The target was a metalloregulator ArsR/SmtB family transcription factor from Chromatiales.

Target sequence: MDLESHPFFHALSDPTRIRCLALLHAHGDLCVCDLTRALDQSQPKISRHLALLRDVGVVQARREGVWMHYHVNRELPAWAKGVLDVALPAFSATPQGRADQLAWADKAERCSPGEVND

Starting antibody Fv, with its heavy (H:) and light (L:) chains each numbered sequentially: VH: EVQLQQSGADLVKPGASVKLSCTASGFTFTDYDIHWVKQRPEQGLEWIGRIDPEDGGTKYDPKFQGKATITTDTSSNTAYLQLSSLTSEDTAVYYCASRDLAYDSGLDYWGQGTSVTVSS VL: DIQMTQSPASLSASVGETVTITCRASGNIADLLAWYQQKQGKSPQLLVYSNEPPEDGVPSRFSGSGSGTQYSLKINSLQPEDFGSYYCQHFARTPYTFGGGTKLEIK

Backbone model:
Amino acid sequence: MDLESHPFFHALSDPTRIRCLALLHAHGDLCVCDLTRALDQSQPKISRHLALLRDVGVVQARREGVWMHYHVNRELPAWAKGVLDVALPAFSATPQGRADQLAWADKAERCSPGEVND
Amino acid sequence: EVQLQQSGADLVKPGASVKLSCTASGFTFTDYDIHWVKQRPEQGLEWIGRIDPEDGGTKYDPKFQGKATITTDTSSNTAYLQLSSLTSEDTAVYYCASRDLAYDSGLDYWGQGTSVTVSS
Amino acid sequence: DIQMTQSPASLSASVGETVTITCRASGNIADLLAWYQQKQGKSPQLLVYSNEPPEDGVPSRFSGSGSGTQYSLKINSLQPEDFGSYYCQHFARTPYTFGGGTKLEIK
Repeated sequence: MDLESHPFFHALSDPTRIRCLALLHAHGDLCVCDLTRALDQSQPKISRHLALLRDVGVVQARREGVWMHYHVNRELPAWAKGVLDVALPAFSATPQGRADQLAWADKAERCSPGEVND
Repeated sequence: EVQLQQSGADLVKPGASVKLSCTASGFTFTDYDIHWVKQRPEQGLEWIGRIDPEDGGTKYDPKFQGKATITTDTSSNTAYLQLSSLTSEDTAVYYCASRDLAYDSGLDYWGQGTSVTVSS
Repeated sequence: DIQMTQSPASLSASVGETVTITCRASGNIADLLAWYQQKQGKSPQLLVYSNEPPEDGVPSRFSGSGSGTQYSLKINSLQPEDFGSYYCQHFARTPYTFGGGTKLEIK
């Protein structure tokens, strides 16, 4: 588990990845469906960015039903966790960060684990 | 410096299609969304849709679903707007504009507009 | 979808006056709102985004304010070159709709 700082910061240097991380950091385990809806982005784009974060080791993935779920890697070294704990709440307080939290909170559009809505 | 250069004016017949172009220079094309905006004569601005040049992902206003198709060619830094089944309601100036997603902005840069006239 | 209601639709004012244009969103847009000026025959120009100071090259007499669903563009000490149309636009979620516009005429 050798997370180097350069790949870690490179993984954070994207607006879409920061938005994904901010929601995951605030709300824990989320499905790709939730992220796609909240960020108003295409599912292929969101999935690609989540895969990039997973490949670096910033997030971990699990499958539940037909949906992939992601969460911040619980085994991050203390320095990396510290960076996320400072940076992501700061982003969530910006206008875009607040708008993302409002979009996530909309229960009517939240996907159910393992279910397919018509 | 950032510039968006649009294709020239077009006069078309009802029922035809037209494809407008918008070529970007002065920025990394994949750092920006490209938006298309319609303005009918002496009327306001209407958002048509946008495209992410990174993966071609699009979003449209429902009013333009089936009317407009937005595409890109990243090798030439060009975005396109195709309008199908033209009617007199499609007579308008069409703008492309860019939005810098890295720094959270409005539509920072605008093309000069392309006039489309649909004559019967 | 979030709809923008912009008022007034037209406005006449004298040079030196202060005017205010408003936009109301049908849902919370978290300050993700832009103001544009469009002069006759020209492309729109971004003036203010997210209530931040005006864009480079835009006079400091332009300012945005508001939060949640209610937003305003204020033009202090109106100048002859401020004649034109003004539009708001939100970026909370697609479609990124514009307000209906305000035509500003200077007496």

All structures and effects on binding described here were predicted by computation, and none was measured in a laboratory.

The first step mutated L: alanine 92 to glycine. This CDR-L3 alanine had no stable contact with the target. The variant was less likely to bind, by the model, and the starting design remained the baseline. No reliable binding pose emerged. Glycine gives a backbone more freedom, so it may have loosened the loop whose L:Thr94 hydrogen-bonded to target Asp40.

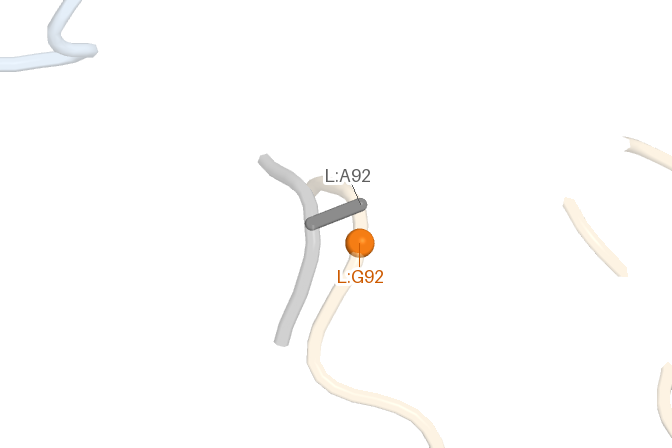
L: alanine 92 to glycine, with no target residue near enough to draw; in the close-ups, old side chains are gray, new ones orange and target residues blue. Only one of the repeated predictions is pictured each time, with dashes for its possible hydrogen bonds; the discussion ignores those that don't recur across predictions.

The next step combined H: leucine 107 to alanine, in CDR-H3, with L: glutamate 55 to threonine, in CDR-L2. Neither original residue touched the target consistently. The calculation disfavored the pair, and it was dropped. The model could not place this variant with confidence. Trimming a leucine can weaken a loop's internal packing, but the contacts offered no explanation, and the effects of the two mutations were entangled.

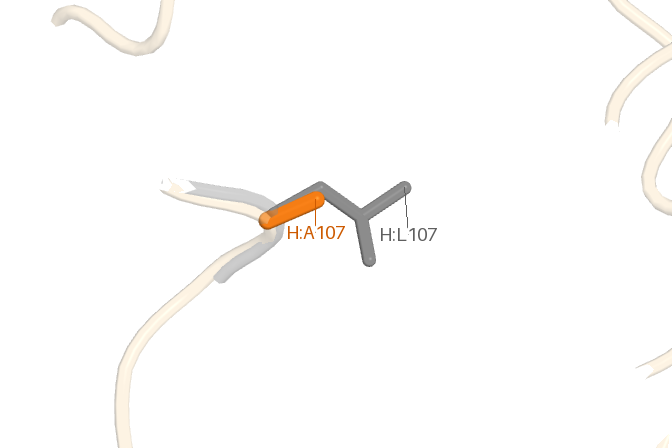
H: leucine 107 to alanine, with no target residue within drawing range.

L: glutamate 55 to threonine was then tested alone, again replacing a side chain with no regular partner on the target. This variant was predicted to bind much more weakly and was discarded. It had no dependable pose either. The mutation was therefore unfavorable in its own right, perhaps because the glutamate supported the loop or contributed useful negative charge from a distance.

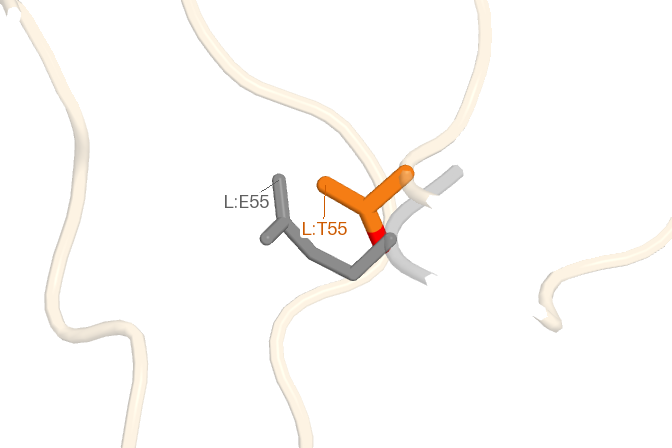
L: glutamate 55 to threonine, shown without target residues because none lies close by.

Step four changed L: alanine 30 to serine in CDR-L1, where the alanine's methyl group rested against Arg98 and Ala99 in a target helix. By the model, binding became far less likely, so the alanine stayed. No convincing complex formed. Serine adds only a hydroxyl, but burying one without a hydrogen-bond partner is costly, and this spot may have been too snug and nonpolar for it.

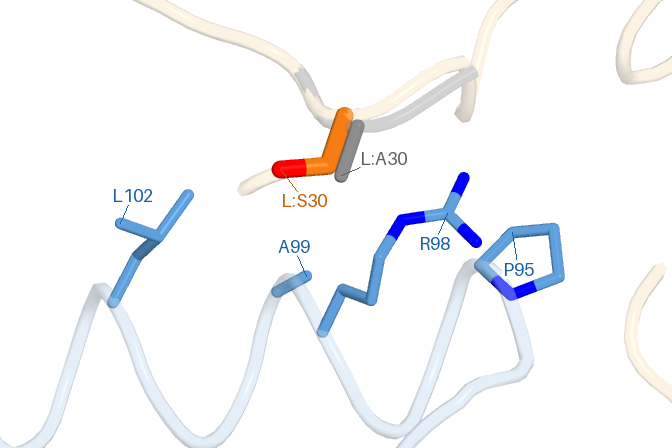
L: alanine 30 to serine, beside target Pro95, Arg98, Ala99 and Leu102.

The fifth step paired H: aspartate 33 to glutamate, in CDR-H1, with H: glycine 57 to aspartate, in CDR-H2. Neither position had been in steady contact with the target. The variant was predicted to bind more tightly, and it became the baseline with both mutations. H:Asp57 now lay against Ser42 in a target loop, while H:Glu33 still had no lasting partner. Some packing was lost elsewhere: H:Glu54 against target Arg48, and H:Lys59 and L:Thr94 against target Asp40. The new contact, or the extra negative charge near target Lys45 and Arg48, may have outweighed those losses, although neither mutation could be credited separately.

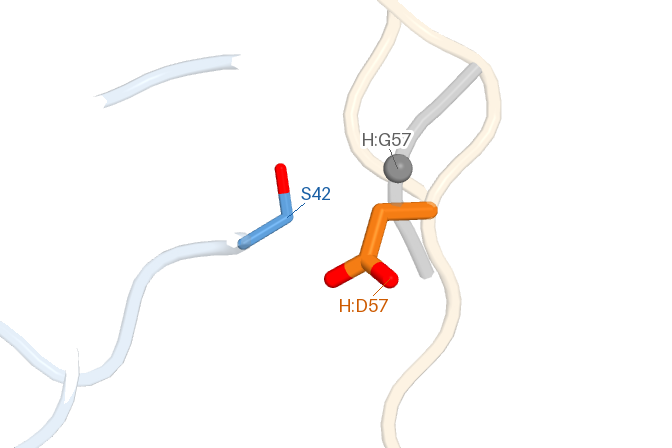
H: glycine 57 to aspartate, next to target Ser42.

Nearby in CDR-H2, the following step mutated H: aspartate 55 to tyrosine. The aspartate had formed a hydrogen bond with target Ser42. The calculation strongly disfavored the change, and the baseline stood. The tyrosine variant lacked a trustworthy pose. A short carboxylate probably suited both the serine hydroxyl and the basic residues around it, whereas a large neutral ring could not reproduce that geometry or charge.

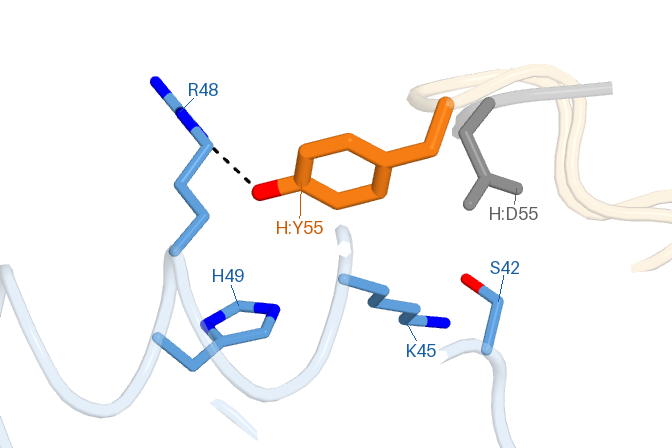
H: aspartate 55 to tyrosine, with target Ser42, Lys45, Arg48 and His49.

Step seven took H: alanine 102 to tyrosine. This CDR-H3 alanine only grazed Pro15 in a target helix. The variant was more likely to bind, by the model, and was adopted as the baseline. Yet the tyrosine made just as little contact with Pro15. Aromatic rings often stack well on proline, but the contacts did not account for this gain. The larger side chain may instead have helped to steady its own loop.

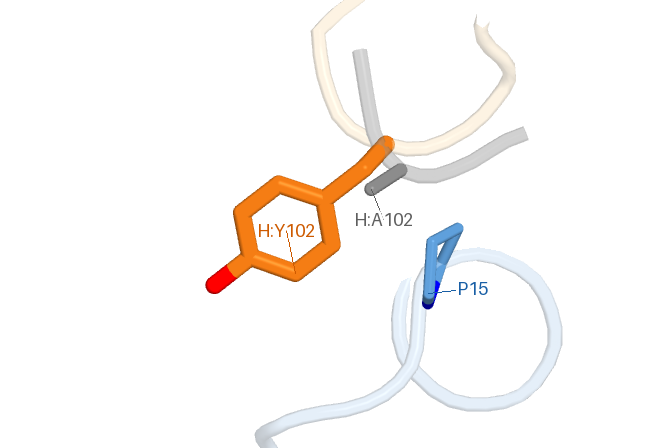
H: alanine 102 to tyrosine, near target Pro15.

Next came L: proline 54 to serine, at a CDR-L2 position with no persistent target contact. Predicted binding was essentially unchanged, and the mutation was not carried forward. The serine also stayed clear of the target. The proline's rigid ring was apparently dispensable, in contrast to the glutamate beside it.

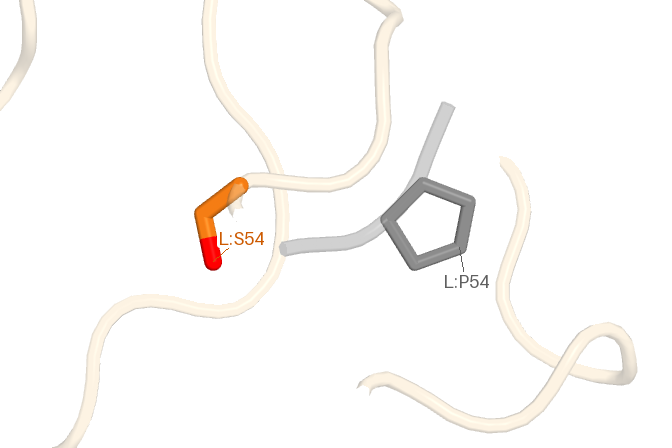
L: proline 54 to serine, with no target residue close enough to appear.

The ninth step changed L: asparagine 28 to isoleucine in CDR-L1, where the asparagine leaned on target Leu102. Weaker binding was predicted, so the asparagine was retained. The isoleucine merely brushed Leu102. Although a hydrophobic side chain seems a natural match for leucine, isoleucine branches close to the backbone, and that shape may have fitted this loop position poorly.

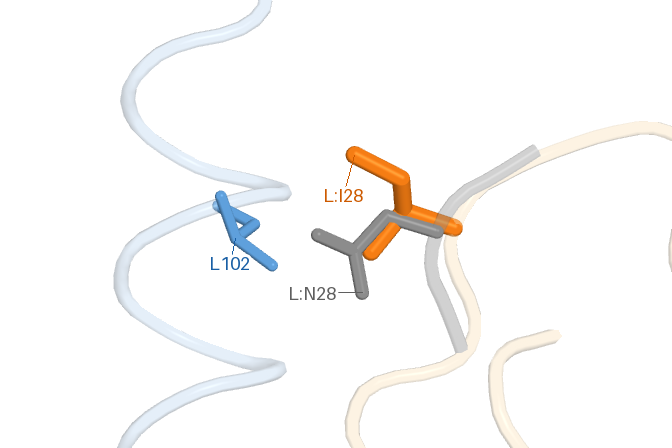
L: asparagine 28 to isoleucine, alongside target Leu102.

Step ten mutated L: alanine 30 to glycine, removing the methyl group that sat against target Arg98 and Ala99. The variant was heavily disfavored by the calculation and was set aside. The model found no secure placement for it. Together with the serine result, this suggested a narrow requirement: glycine probably left a gap and a more flexible loop, while serine added bulk and polarity. Alanine filled a small space without either cost.

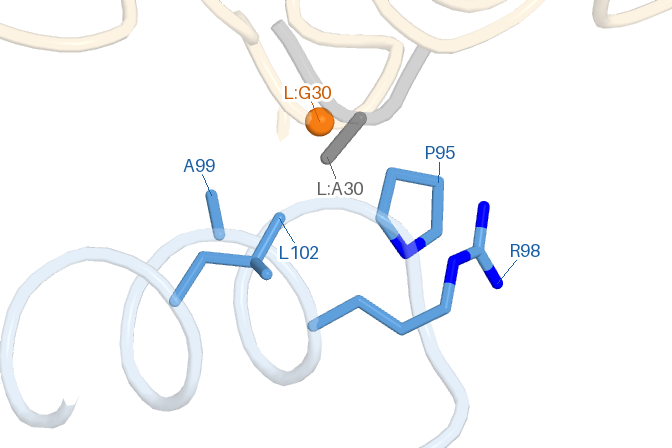
L: alanine 30 to glycine, facing target Pro95, Arg98, Ala99 and Leu102.

The next step joined L: aspartate 31 to asparagine with L: alanine 92 to glycine. The CDR-L1 aspartate had packed against target Pro95 and formed a salt bridge with target Arg98, while the alanine had no steady contact. This combination was much less likely to bind, by the model, and was not kept. Its pose was unresolved. Asparagine keeps aspartate's size but lacks the charge needed for a salt bridge, which was a plausible cost. However, the glycine had already been unfavorable alone in the starting design, so the loss could not be assigned to the asparagine only.

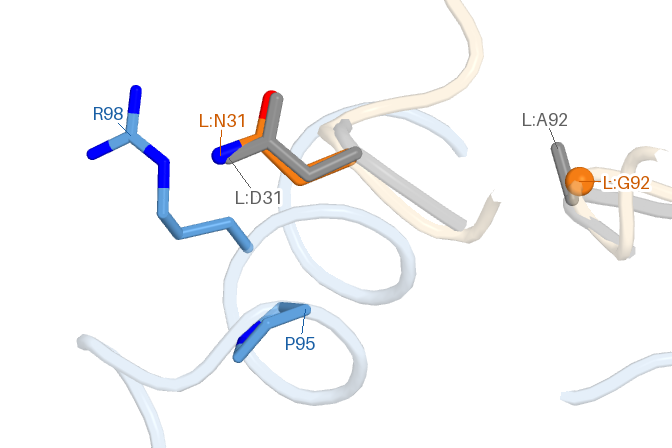
L: aspartate 31 to asparagine and L: alanine 92 to glycine, with target Pro95 and Arg98.

Step twelve changed H: aspartate 57 to tyrosine, replacing the side chain that lay against target Ser42. The calculation rated the two designs about equally, and the baseline kept its aspartate. The tyrosine reached both Gln41 and Ser42 of the target, and H:Arg50 regained a hydrogen bond to the backbone of target Asp40. Broader contact thus brought no clear predicted benefit. The position seemed to tolerate quite different side chains, with added packing perhaps offsetting the lost charge.

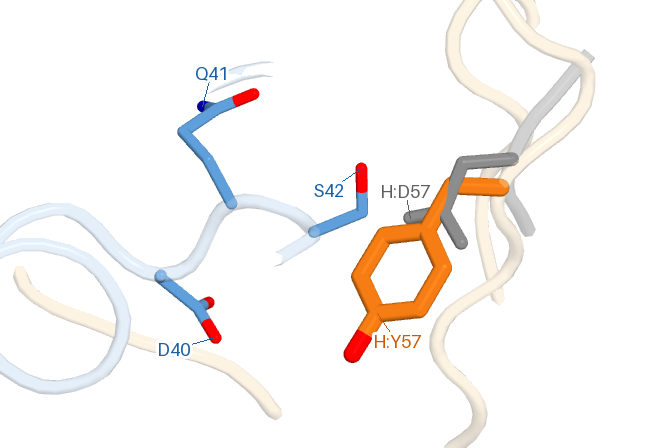
H: aspartate 57 to tyrosine, by target Asp40, Gln41 and Ser42.

Two CDR-L1 mutations followed together, L: alanine 30 to proline and L: leucine 32 to phenylalanine. The alanine had contacted target Arg98 and Ala99, and the leucine had nestled against target Pro95, Gln96 and Ala99. The pair was predicted to bind far more weakly, leaving the baseline in place. No credible pose was obtained. Proline restricts the backbone and phenylalanine needs more room than leucine, so either could have spoiled the close fit to this helix.

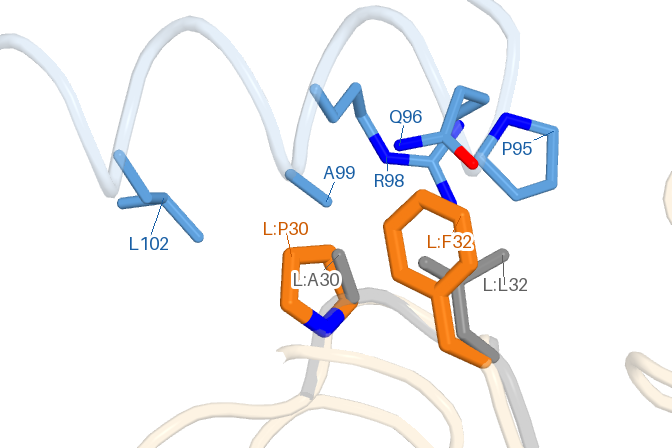
L: alanine 30 to proline and L: leucine 32 to phenylalanine, against target Pro95, Gln96, Arg98, Ala99 and Leu102.

Step fourteen combined H: aspartate 52 to tyrosine with H: aspartate 104 to asparagine. The former, in CDR-H2, had made a salt bridge with target Lys45; the latter, in CDR-H3, had only skimmed target Gln96. By the model, this variant was far less likely to bind, and neither mutation was retained. Its position on the target was uncertain. Replacing the lysine's charged partner with a bulky ring was the more obvious suspect, but both mutations removed negative charge and neither was tested alone.

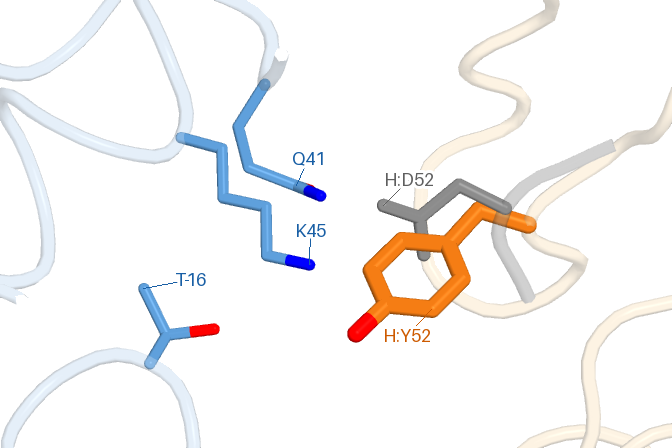
H: aspartate 52 to tyrosine, with target Thr16, Gln41 and Lys45.

The following step made H: tyrosine 102 to isoleucine along with L: aspartate 31 to glycine. The tyrosine had lightly touched target Pro15, and the aspartate had supplied packing against target Pro95 and the salt bridge to target Arg98. The variant was disfavored by the calculation, so the baseline was unchanged. H:Ile102 made fuller contact with Pro15, but L:Gly31 no longer engaged the target. Losing the salt bridge and its accompanying packing may have outweighed the new contact, though giving up the tyrosine could also have mattered.

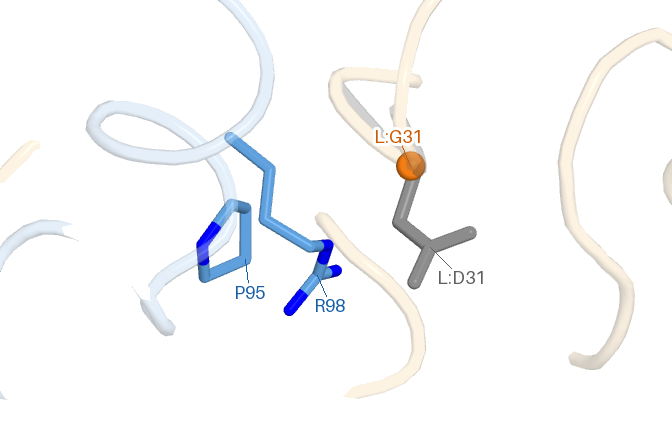
L: aspartate 31 to glycine, opposite target Pro95 and Arg98.

Step sixteen paired L: asparagine 28 to serine with L: aspartate 31 to methionine. The asparagine had rested on target Leu102, and the aspartate had engaged target Pro95 and Arg98. Much weaker binding was predicted, and the pair was rejected. The model settled on no reliable arrangement. Serine may have been too short to reach the leucine, and methionine could not pair with the arginine's charge. Every variant lacking L:Asp31 had fared worse, which was consistent with a useful salt bridge, although each also carried a second mutation.

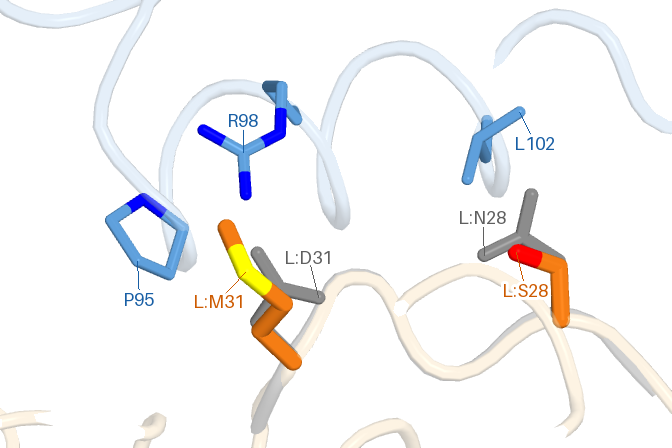
L: asparagine 28 to serine and L: aspartate 31 to methionine, with target Pro95, Arg98 and Leu102.

The best design overall was the baseline established in step seven. It carried H: aspartate 33 to glutamate, H: glycine 57 to aspartate and H: alanine 102 to tyrosine, with the light chain unchanged. It was far more likely to bind than the starting design, by the model, although confidence in its predicted interface was only moderate.

Final sequence: VH: EVQLQQSGADLVKPGASVKLSCTASGFTFTDYEIHWVKQRPEQGLEWIGRIDPEDGDTKYDPKFQGKATITTDTSSNTAYLQLSSLTSEDTAVYYCASRDLYYDSGLDYWGQGTSVTVSS VL: DIQMTQSPASLSASVGETVTITCRASGNIADLLAWYQQKQGKSPQLLVYSNEPPEDGVPSRFSGSGSGTQYSLKINSLQPEDFGSYYCQHFARTPYTFGGGTKLEIK

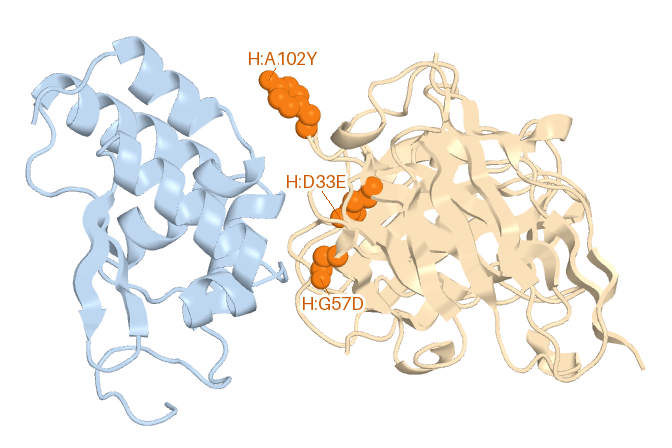
The whole final complex, with the target in pale blue, the binder in pale orange and the side chains that differ from the start as orange spheres.

For this target, the predictions favored an acidic CDR-H2 facing a basic helix and its neighboring loop. H:Asp52 formed a salt bridge with target Lys45, while H:Glu54 paired with target Lys45 and Arg48 and hydrogen-bonded to target His49. Target Ser42 made a hydrogen bond with H:Asp55 and packed against H:Asp57, where tyrosine served about as well. Target Asp40 was matched by the positive charge of H:Lys59 and by hydrogen bonds from L:Thr94. In CDR-H3, tyrosine was preferred to alanine at position 102 despite making little contact.

Against the target helix spanning Pro95 to Leu102, the predictions favored a closely fitted CDR-L1: a small nonpolar L:Ala30, a negatively charged L:Asp31 for target Arg98, an aliphatic L:Leu32, and L:Asn28 rather than isoleucine beside target Leu102. They argued against changing the size or polarity of L:Ala30 and against a bulky ring in place of H:Asp55. Less directly, since the evidence came from paired mutations, they also argued against removing the charges of H:Asp52 and L:Asp31. Even residues without steady target contacts could matter, and the calculation favored keeping both L:Glu55 and L:Ala92.